# Refining a minibinder against an NAD kinase

The target was inorganic polyphosphate/ATP-NAD kinase from Enterobacteriaceae, possibly a single domain of it: MNNHFKCIGIVGHPRHPTALTTHEMLYRWLCTKGYEVIVEQQIAHELQLKNVKTGTLAEIGQLADLAVVVGGDGNMLGAARTLARYDIKVIGINRGNLGFPD

The starting design was a 91-residue minibinder: QFTFFSKDDLGGYTINIIISEKDKNGDITALLAFGEPGDDKIYLVELKITKDGDYTFTPLNDDKKEIIKKKAEKLYKKYKKKIIKEIKKLQ

This is the structural model for those sequences.
């Protein structure tokens, strides 16, 4: 990433045990790099993530420069639809071959 | 921003570059996600590339680090040109 991303949202419902740890790994790595990080609050509660900053999807849309969507295509489509009205970039990470255009 | 690569030769891994940073020395740090078709596992790996082209992979997973590292290195060697091209788009 270049220098202009400052706040990153983490969204998307995990489907599998490996995906359950992905939110935490991503959160902690991004924090060590100096980013402000916001996890979607419903997901943080479901995963019982401790000591993480949370927000609604709307708050992420308003505050973050980038949203990272964890999970399958349904999570990506849902997040993209909701976030489309905000000035935020959205990328997906998933198990499939789906690349998302920038 | 976010591309996937063909996976034909190596069991069909996908590669997503989540984020990439370039420091003042020209060294690049990137976070990559690798996915296998037919498997829901996502491997998160930090890639560091020096300005001289040396590279280091550090998996974020606590377990299976050597296996994940070796998979990442194999995919990188095969798709290095495309991975670097995509990293530069994020700069």

The binder's strands initially lay against a hydrophobic surface comprising target Val68, Ile91, Ile93, Met25 and Trp29. Target His16, Lys33 and Tyr35 offered polar contacts. All structures and binding effects described here were computed, and none is an experimental finding.

Each trial made substitutions in the running best, initially the starting design, and only improvements were carried forward.

## Trial 1: p.Phe2Ile

Binder Phe2, in a loop, only grazed target Ile91. Once p.Phe2Ile was introduced, binding was expected to stay level with the running best. Isoleucine made no lasting contact, suggesting that the ring had contributed little.

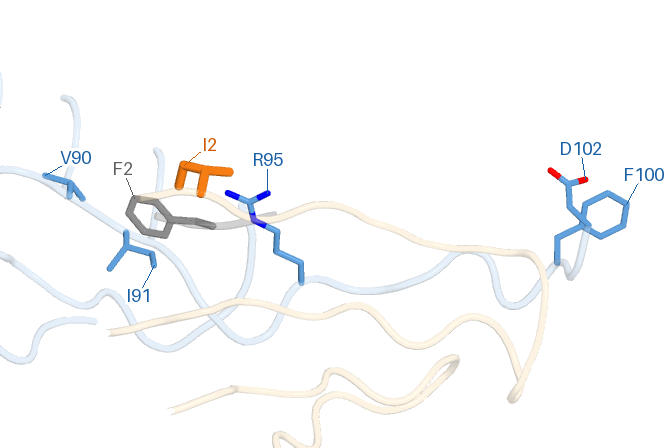
The p.Phe2Ile substitution near target Ile91 and Phe100, with the old side chain gray, the new one orange and target residues blue. These views use one predicted model apiece and draw its polar contacts as dashes; the discussion ignores those that don't recur across predictions.

## Trial 2: p.Thr14Val

Binder Thr14, in the first strand, brushed the target's Asn94–Gly96 loop. With p.Thr14Val, the binder likely ranked alongside the running best. Valine, which has a methyl in place of the hydroxyl, packed against target Arg95 and Gly96 in a shifted pose, to no evident advantage.

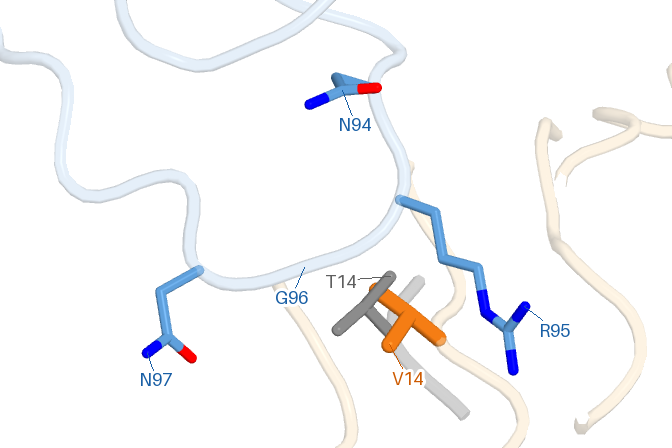
The p.Thr14Val substitution beside target Asn94, Arg95, Gly96 and Asn97.

## Trial 3: p.Glu21Ser

Binder Glu21, in the first strand, rested against target Met1 and Tyr35 and hydrogen-bonded to the latter. The p.Glu21Ser variant showed essentially unchanged predicted binding. The short serine only skimmed target Asn3 and Tyr35, but a new backbone hydrogen bond from binder Gln91 to target His4 may have compensated.

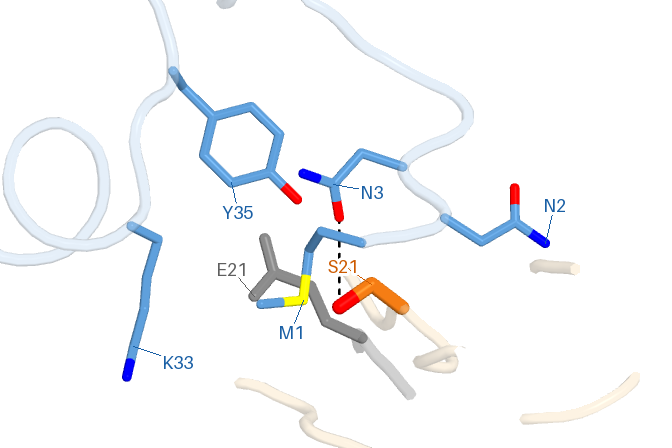
The p.Glu21Ser substitution near target Met1, Asn3 and Tyr35.

## Trial 4: p.Phe4Ala, p.Asp40Pro and p.Glu46Lys

Binder loop residue Phe4 had no regular partner, while Asp40, in another loop, hydrogen-bonded to target His16. Binder Glu46, in the third strand, hydrogen-bonded to target Trp29 and formed a salt bridge with target Lys33. Once all three were replaced, binding was expected to fall sharply.

Binder Ala4 stayed out of contact, and Pro40 and Lys46 made only glancing contacts. Proline lacks a polar side chain, and lysine put a positive charge near target Lys33. Either could have been costly, but the trial did not separate them.

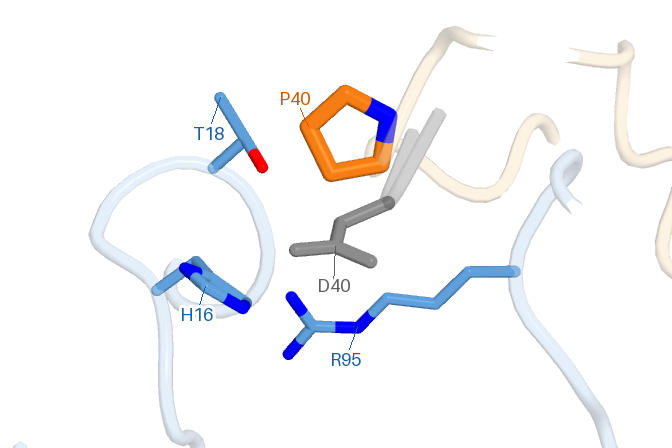
The p.Asp40Pro substitution near target His16, Thr18 and Arg95.

## Trial 5: p.Phe2Met

This trial put a flexible side chain where binder Phe2 grazed target Ile91. With p.Phe2Met, the binder was predicted to rank about level with the running best. Methionine found no stable partner, the pose moved, and binder Ile18 left target Ile91. As with isoleucine, the position seemed tolerant in this design.

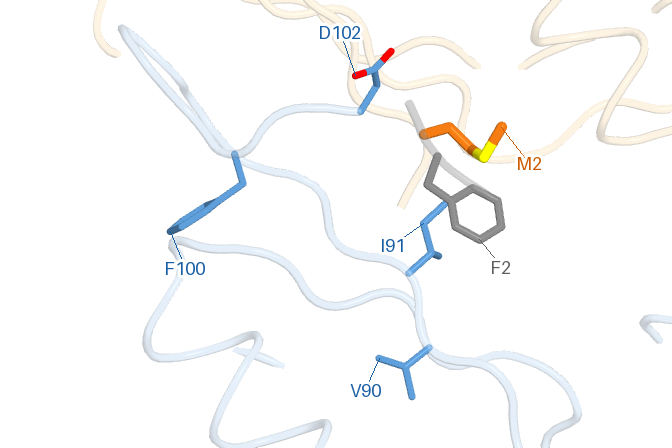
The p.Phe2Met substitution near target Ile91 and Phe100.

## Trial 6: p.Thr3Ile, p.Ile15Leu and p.Glu21Gln

Binder Thr3, in a loop, and Ile15, in the first strand, had no persistent contacts, while Glu21 hydrogen-bonded to target Tyr35. The triple variant showed better predicted binding and became the running best.

Binder Ile3 and Leu15 remained out of contact. Binder Gln21 kept the bond to target Tyr35 and added one to the backbone of target Lys33, while binder Ile19 gained packing on target Ile8. An amide can donate a hydrogen bond where a carboxylate cannot, which may have helped, although no substitution was isolated.

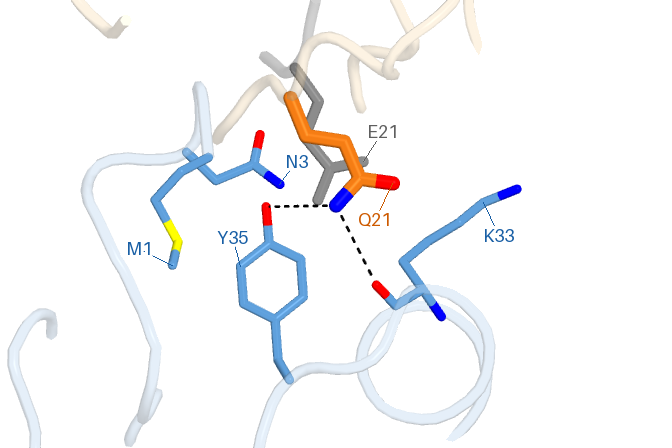
The p.Glu21Gln substitution near target Asn3, Lys33 and Tyr35.

## Trial 7: p.Leu31Phe and p.Asp40Gln

Binder Leu31, in the second strand, lay against target Trp29, and binder Asp40 now formed a salt bridge with target Arg15. Once both were substituted, binding was expected to drop far below the running best.

Binder Phe31 reached target Leu26 as well as Trp29, but neutral Gln40 lost the salt bridge. The pose shifted, taking binder Ile18 off target Val68 and Ile91. Added bulk, lost charge or both may have been responsible.

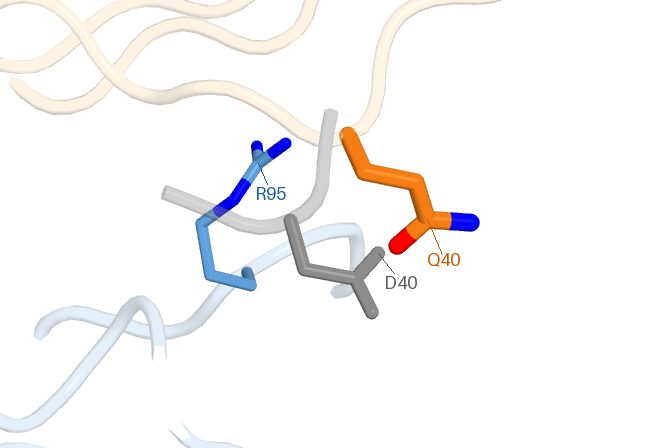
The p.Asp40Gln substitution near target Arg95, with the old binder superimposed on the new pose.

## Trial 8: p.Phe2Ile, p.Ile19Tyr and p.Asp39Trp

Binder Phe2 now packed against target Ile91 and Phe100, and the backbone of binder loop residue Asp39 hydrogen-bonded to target Arg95. Binder Ile19, in the first strand, nestled among target Phe5, Ile8, Trp29, Leu30, Tyr35 and Leu66. With these substitutions, the binder likely ranked far below the running best.

In the altered pose, binder Tyr19 touched only target Trp29, Lys33 and Tyr35, while binder Ile2 took over part of the pocket. Binder Trp39 had no steady contact, and Gln21 lost its hydrogen bonds. Tyrosine may have been too large and polar for the pocket, though it was not tested alone.

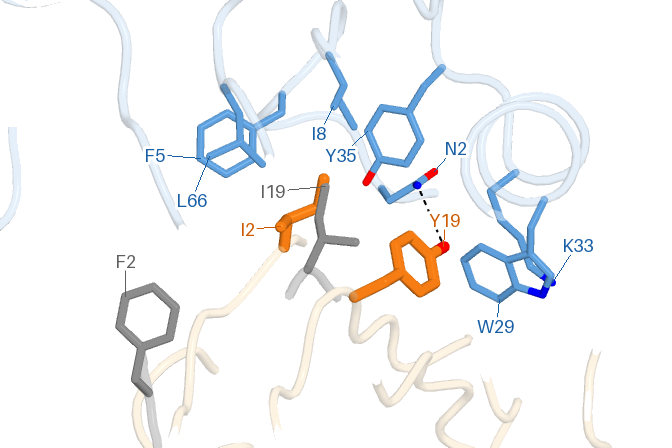
The p.Ile19Tyr and p.Phe2Ile substitutions near target Phe5, Ile8, Trp29, Tyr35 and Leu66.

## Trial 9: p.Phe2Glu and p.Glu46Lys

Binder Phe2 lay against target Ile91 and Phe100, and binder Glu46 paired with target Trp29 and Lys33. The double variant showed much poorer predicted binding. No reliable placement emerged, so its contacts were unknown. Plausible causes were a charge beside hydrophobic residues and a salt bridge turned into repulsion.

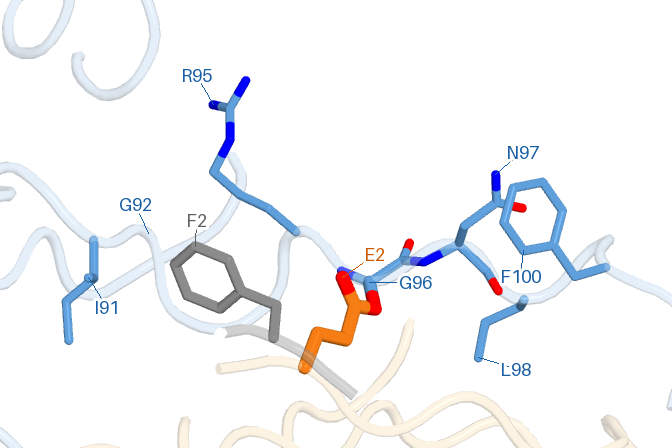
The p.Phe2Glu substitution near target Ile91, Arg95 and Phe100.

## Trial 10: p.Gln21Arg and p.Leu31Lys

Binder Gln21 hydrogen-bonded to target Tyr35 and the Lys33 backbone, while binder Leu31 rested on target Trp29. Once both became basic, binding was expected to decrease greatly. The binder's position was too uncertain to assign contacts, but extra positive charge may have been unwelcome near target Lys33.

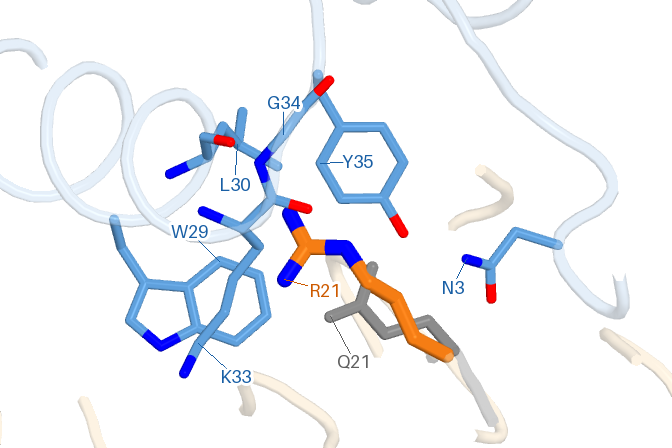
The p.Gln21Arg substitution, overlaid on the earlier pose, near target Trp29, Lys33 and Tyr35.

## Trial 11: p.Phe4Tyr, p.Ile19Met and p.Ala33Phe

Binder Phe4 now touched target Asn97, binder Ile19 filled its hydrophobic pocket, and binder Ala33, in the second strand, met target Ile93. With these substitutions, the binder was predicted to rank well below the running best.

Binder Tyr4 gained hydrogen bonds to target Asn97 and the Gly96 backbone, and binder Phe33 still met target Ile93. However, the pose changed, binder Met19 retained only target Trp29 and Tyr35, and binder Gln21 lost its hydrogen bonds. Methionine may have fitted less well than branched isoleucine, or the new ring at position 33 may have displaced the sheet.

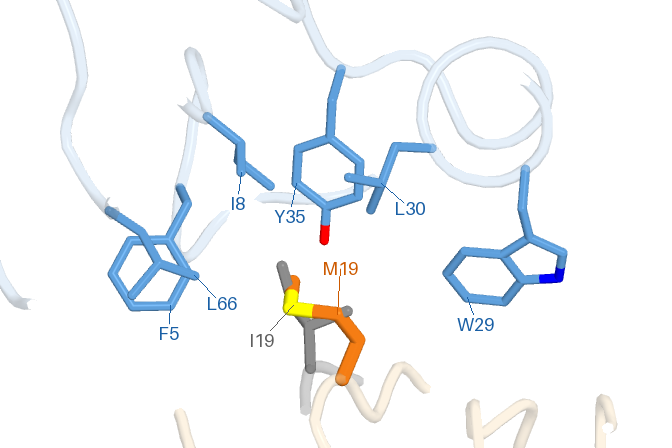
The p.Ile19Met substitution among target Phe5, Ile8, Trp29, Leu30, Tyr35 and Leu66.

## Trial 12: p.Phe5Arg and p.Glu36Arg

Both positions lay in binder loops, where Phe5 had no consistent partner and Glu36 brushed target Arg95. This variant showed improved predicted binding and became the running best.

Binder Arg5 made no lasting contact, and Arg36 only skimmed target Asn94, so their own contacts did not explain the gain. The effect may have been indirect. The pose shifted, bringing binder Asn16, Thr29 and Asp40 against target Arg95, Lys33 and Arg15, respectively, and separating binder Lys48 from the like-charged target Lys33.

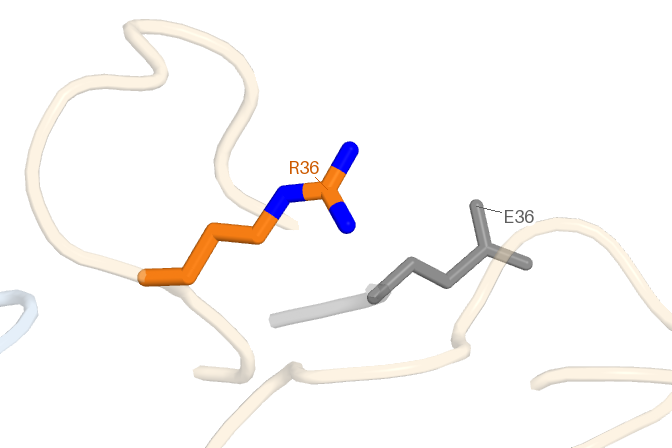
The p.Glu36Arg substitution, with the old binder superimposed on the new pose and no target residue near enough to draw.

## Trial 13: p.Asp40Glu

Binder Asp40 hydrogen-bonded to the backbone of target Arg15 and His16 and packed against target Arg15 and Ala19. Once p.Asp40Glu was introduced, binding was expected to increase, and the variant became the running best.

Glutamate kept the hydrogen bonds and packed against target Pro14 and Arg15. Elsewhere, binder Thr14 gained a hydrogen bond to target Asn97, and binder Leu90 met target Phe5. The extra methylene probably let the acid hold this loop while the rest of the binder settled more favorably.

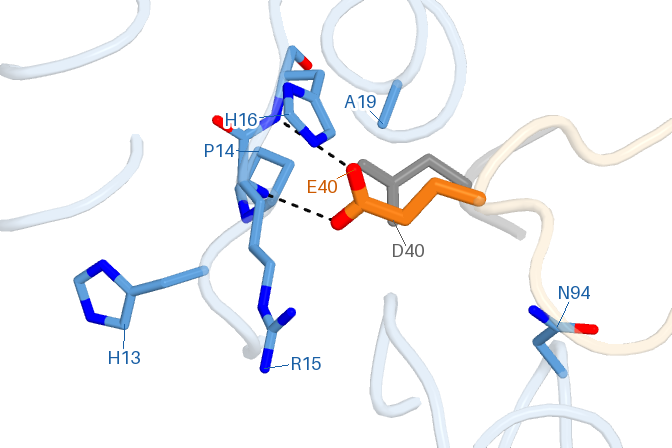
The p.Asp40Glu substitution beside target Pro14, Arg15, His16 and Ala19.

## Trial 14: p.Ile3Tyr and p.Ala30Ser

Binder Ile3 now leaned on target Arg95, and binder Ala30, in the second strand, grazed target Trp29. With both substitutions, the binder likely ranked below the running best.

The new residues kept the same partners. However, binder Thr14 lost its bond to target Asn97, and binder Asn16 traded its contacts with target Ile93 and Arg95 for a bond to the Gly92 backbone. This rearrangement may have been the cost, though it could not be pinned on either substitution.

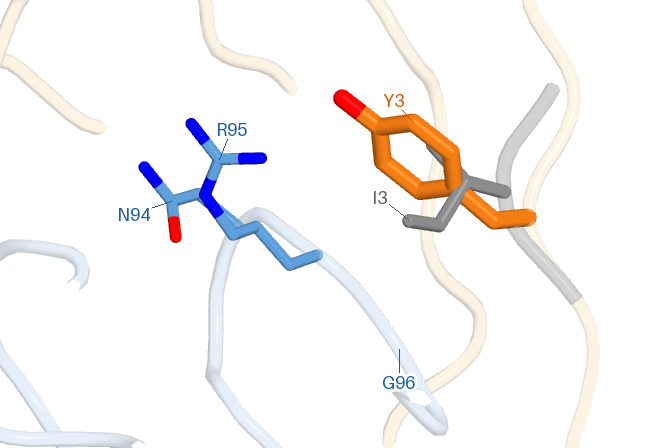
The p.Ile3Tyr substitution beside target Asn94, Arg95 and Gly96.

## Trial 15: p.Gln91Met

Binder Gln91, the C-terminal residue, formed backbone-to-backbone hydrogen bonds with target His4 and Phe5. The p.Gln91Met variant showed poorer predicted binding. Methionine only brushed target Asn3 and His4, and binder Thr14 and Asn16 again lost contacts with the target's Ile93–Asn97 loop. The side chain apparently influenced how the terminus sat, even though the lost terminal bonds belonged to the backbone.

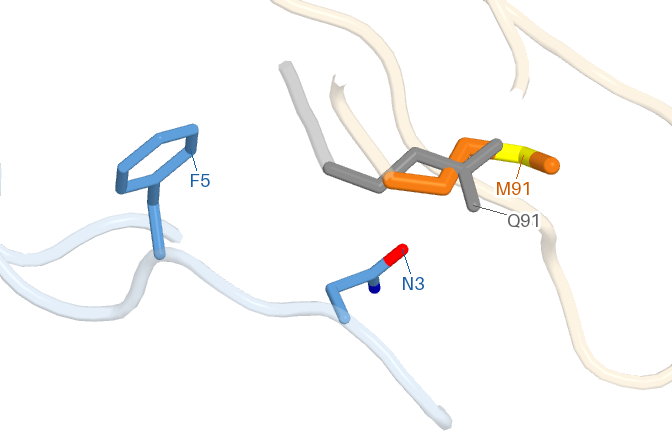
The p.Gln91Met substitution near target Asn3 and Phe5.

## Trial 16: p.Leu31Gly, p.Glu46Arg and p.Leu60Ile

Binder Leu31, Glu46 and loop residue Leu60 all packed around target Trp29, and Glu46 also formed the salt bridge to target Lys33. Once all three were replaced, binding was expected to decrease steeply. No trustworthy pose was obtained. Glycine removed a hydrophobic side chain and arginine reversed a charge, so both were plausible contributors.

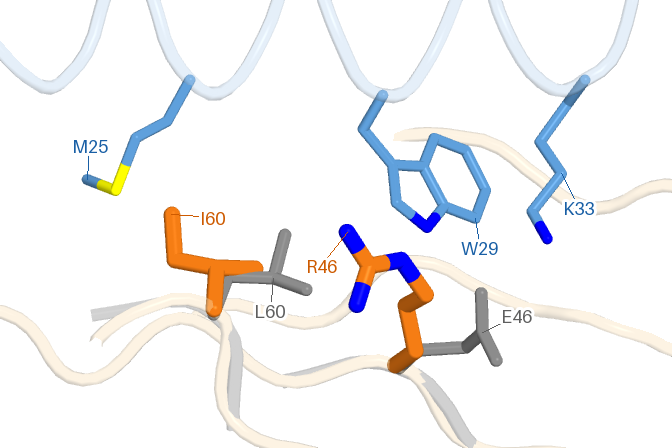
The p.Glu46Arg and p.Leu60Ile substitutions, overlaid on the earlier pose, near target Met25, Trp29 and Lys33.

## The best design

The best design came from trial 13 and carried p.Thr3Ile, p.Phe5Arg, p.Ile15Leu, p.Glu21Gln, p.Glu36Arg and p.Asp40Glu. It was predicted to bind far better than the starting design, with a confidently modelled interface.

Its sequence was: QFIFRSKDDLGGYTLNIIISQKDKNGDITALLAFGRPGDEKIYLVELKITKDGDYTFTPLNDDKKEIIKKKAEKLYKKYKKKIIKEIKKLQ

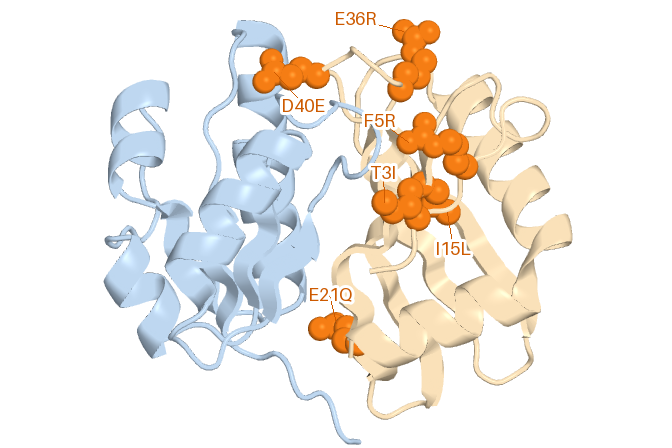
The whole final complex, with the target pale blue, the binder pale orange and side chains that differ from the start as orange spheres.

## What this target wants from a binder

The predictions favored aliphatic side chains across the center of the interface. Binder Ile18 covered target Val68, Ile91 and Ile93, binder Ile19 filled the pocket lined by target Phe5, Ile8 and Leu66, and binder Leu31 and Leu60 lay against target Trp29.

Around this core they favored specific polar partners: binder Glu46 for target Trp29 and Lys33, binder Gln21 for target Tyr35 and the Lys33 backbone, and binder Gln91 beside target His4 and Phe5. At binder position 40 they favored an acid facing target Arg15 and His16, with glutamate preferred to aspartate. Binder Thr14 and Asn16 completed the interface with hydrogen bonds to target Asn97 and the Arg95 backbone.

The predictions disfavored methionine at binder position 91. They also disfavored variants that placed positive charge near target Lys33, removed the acid at position 40, or replaced Ile19 or Leu31. Those changes always came with others, so the evidence against each was less direct.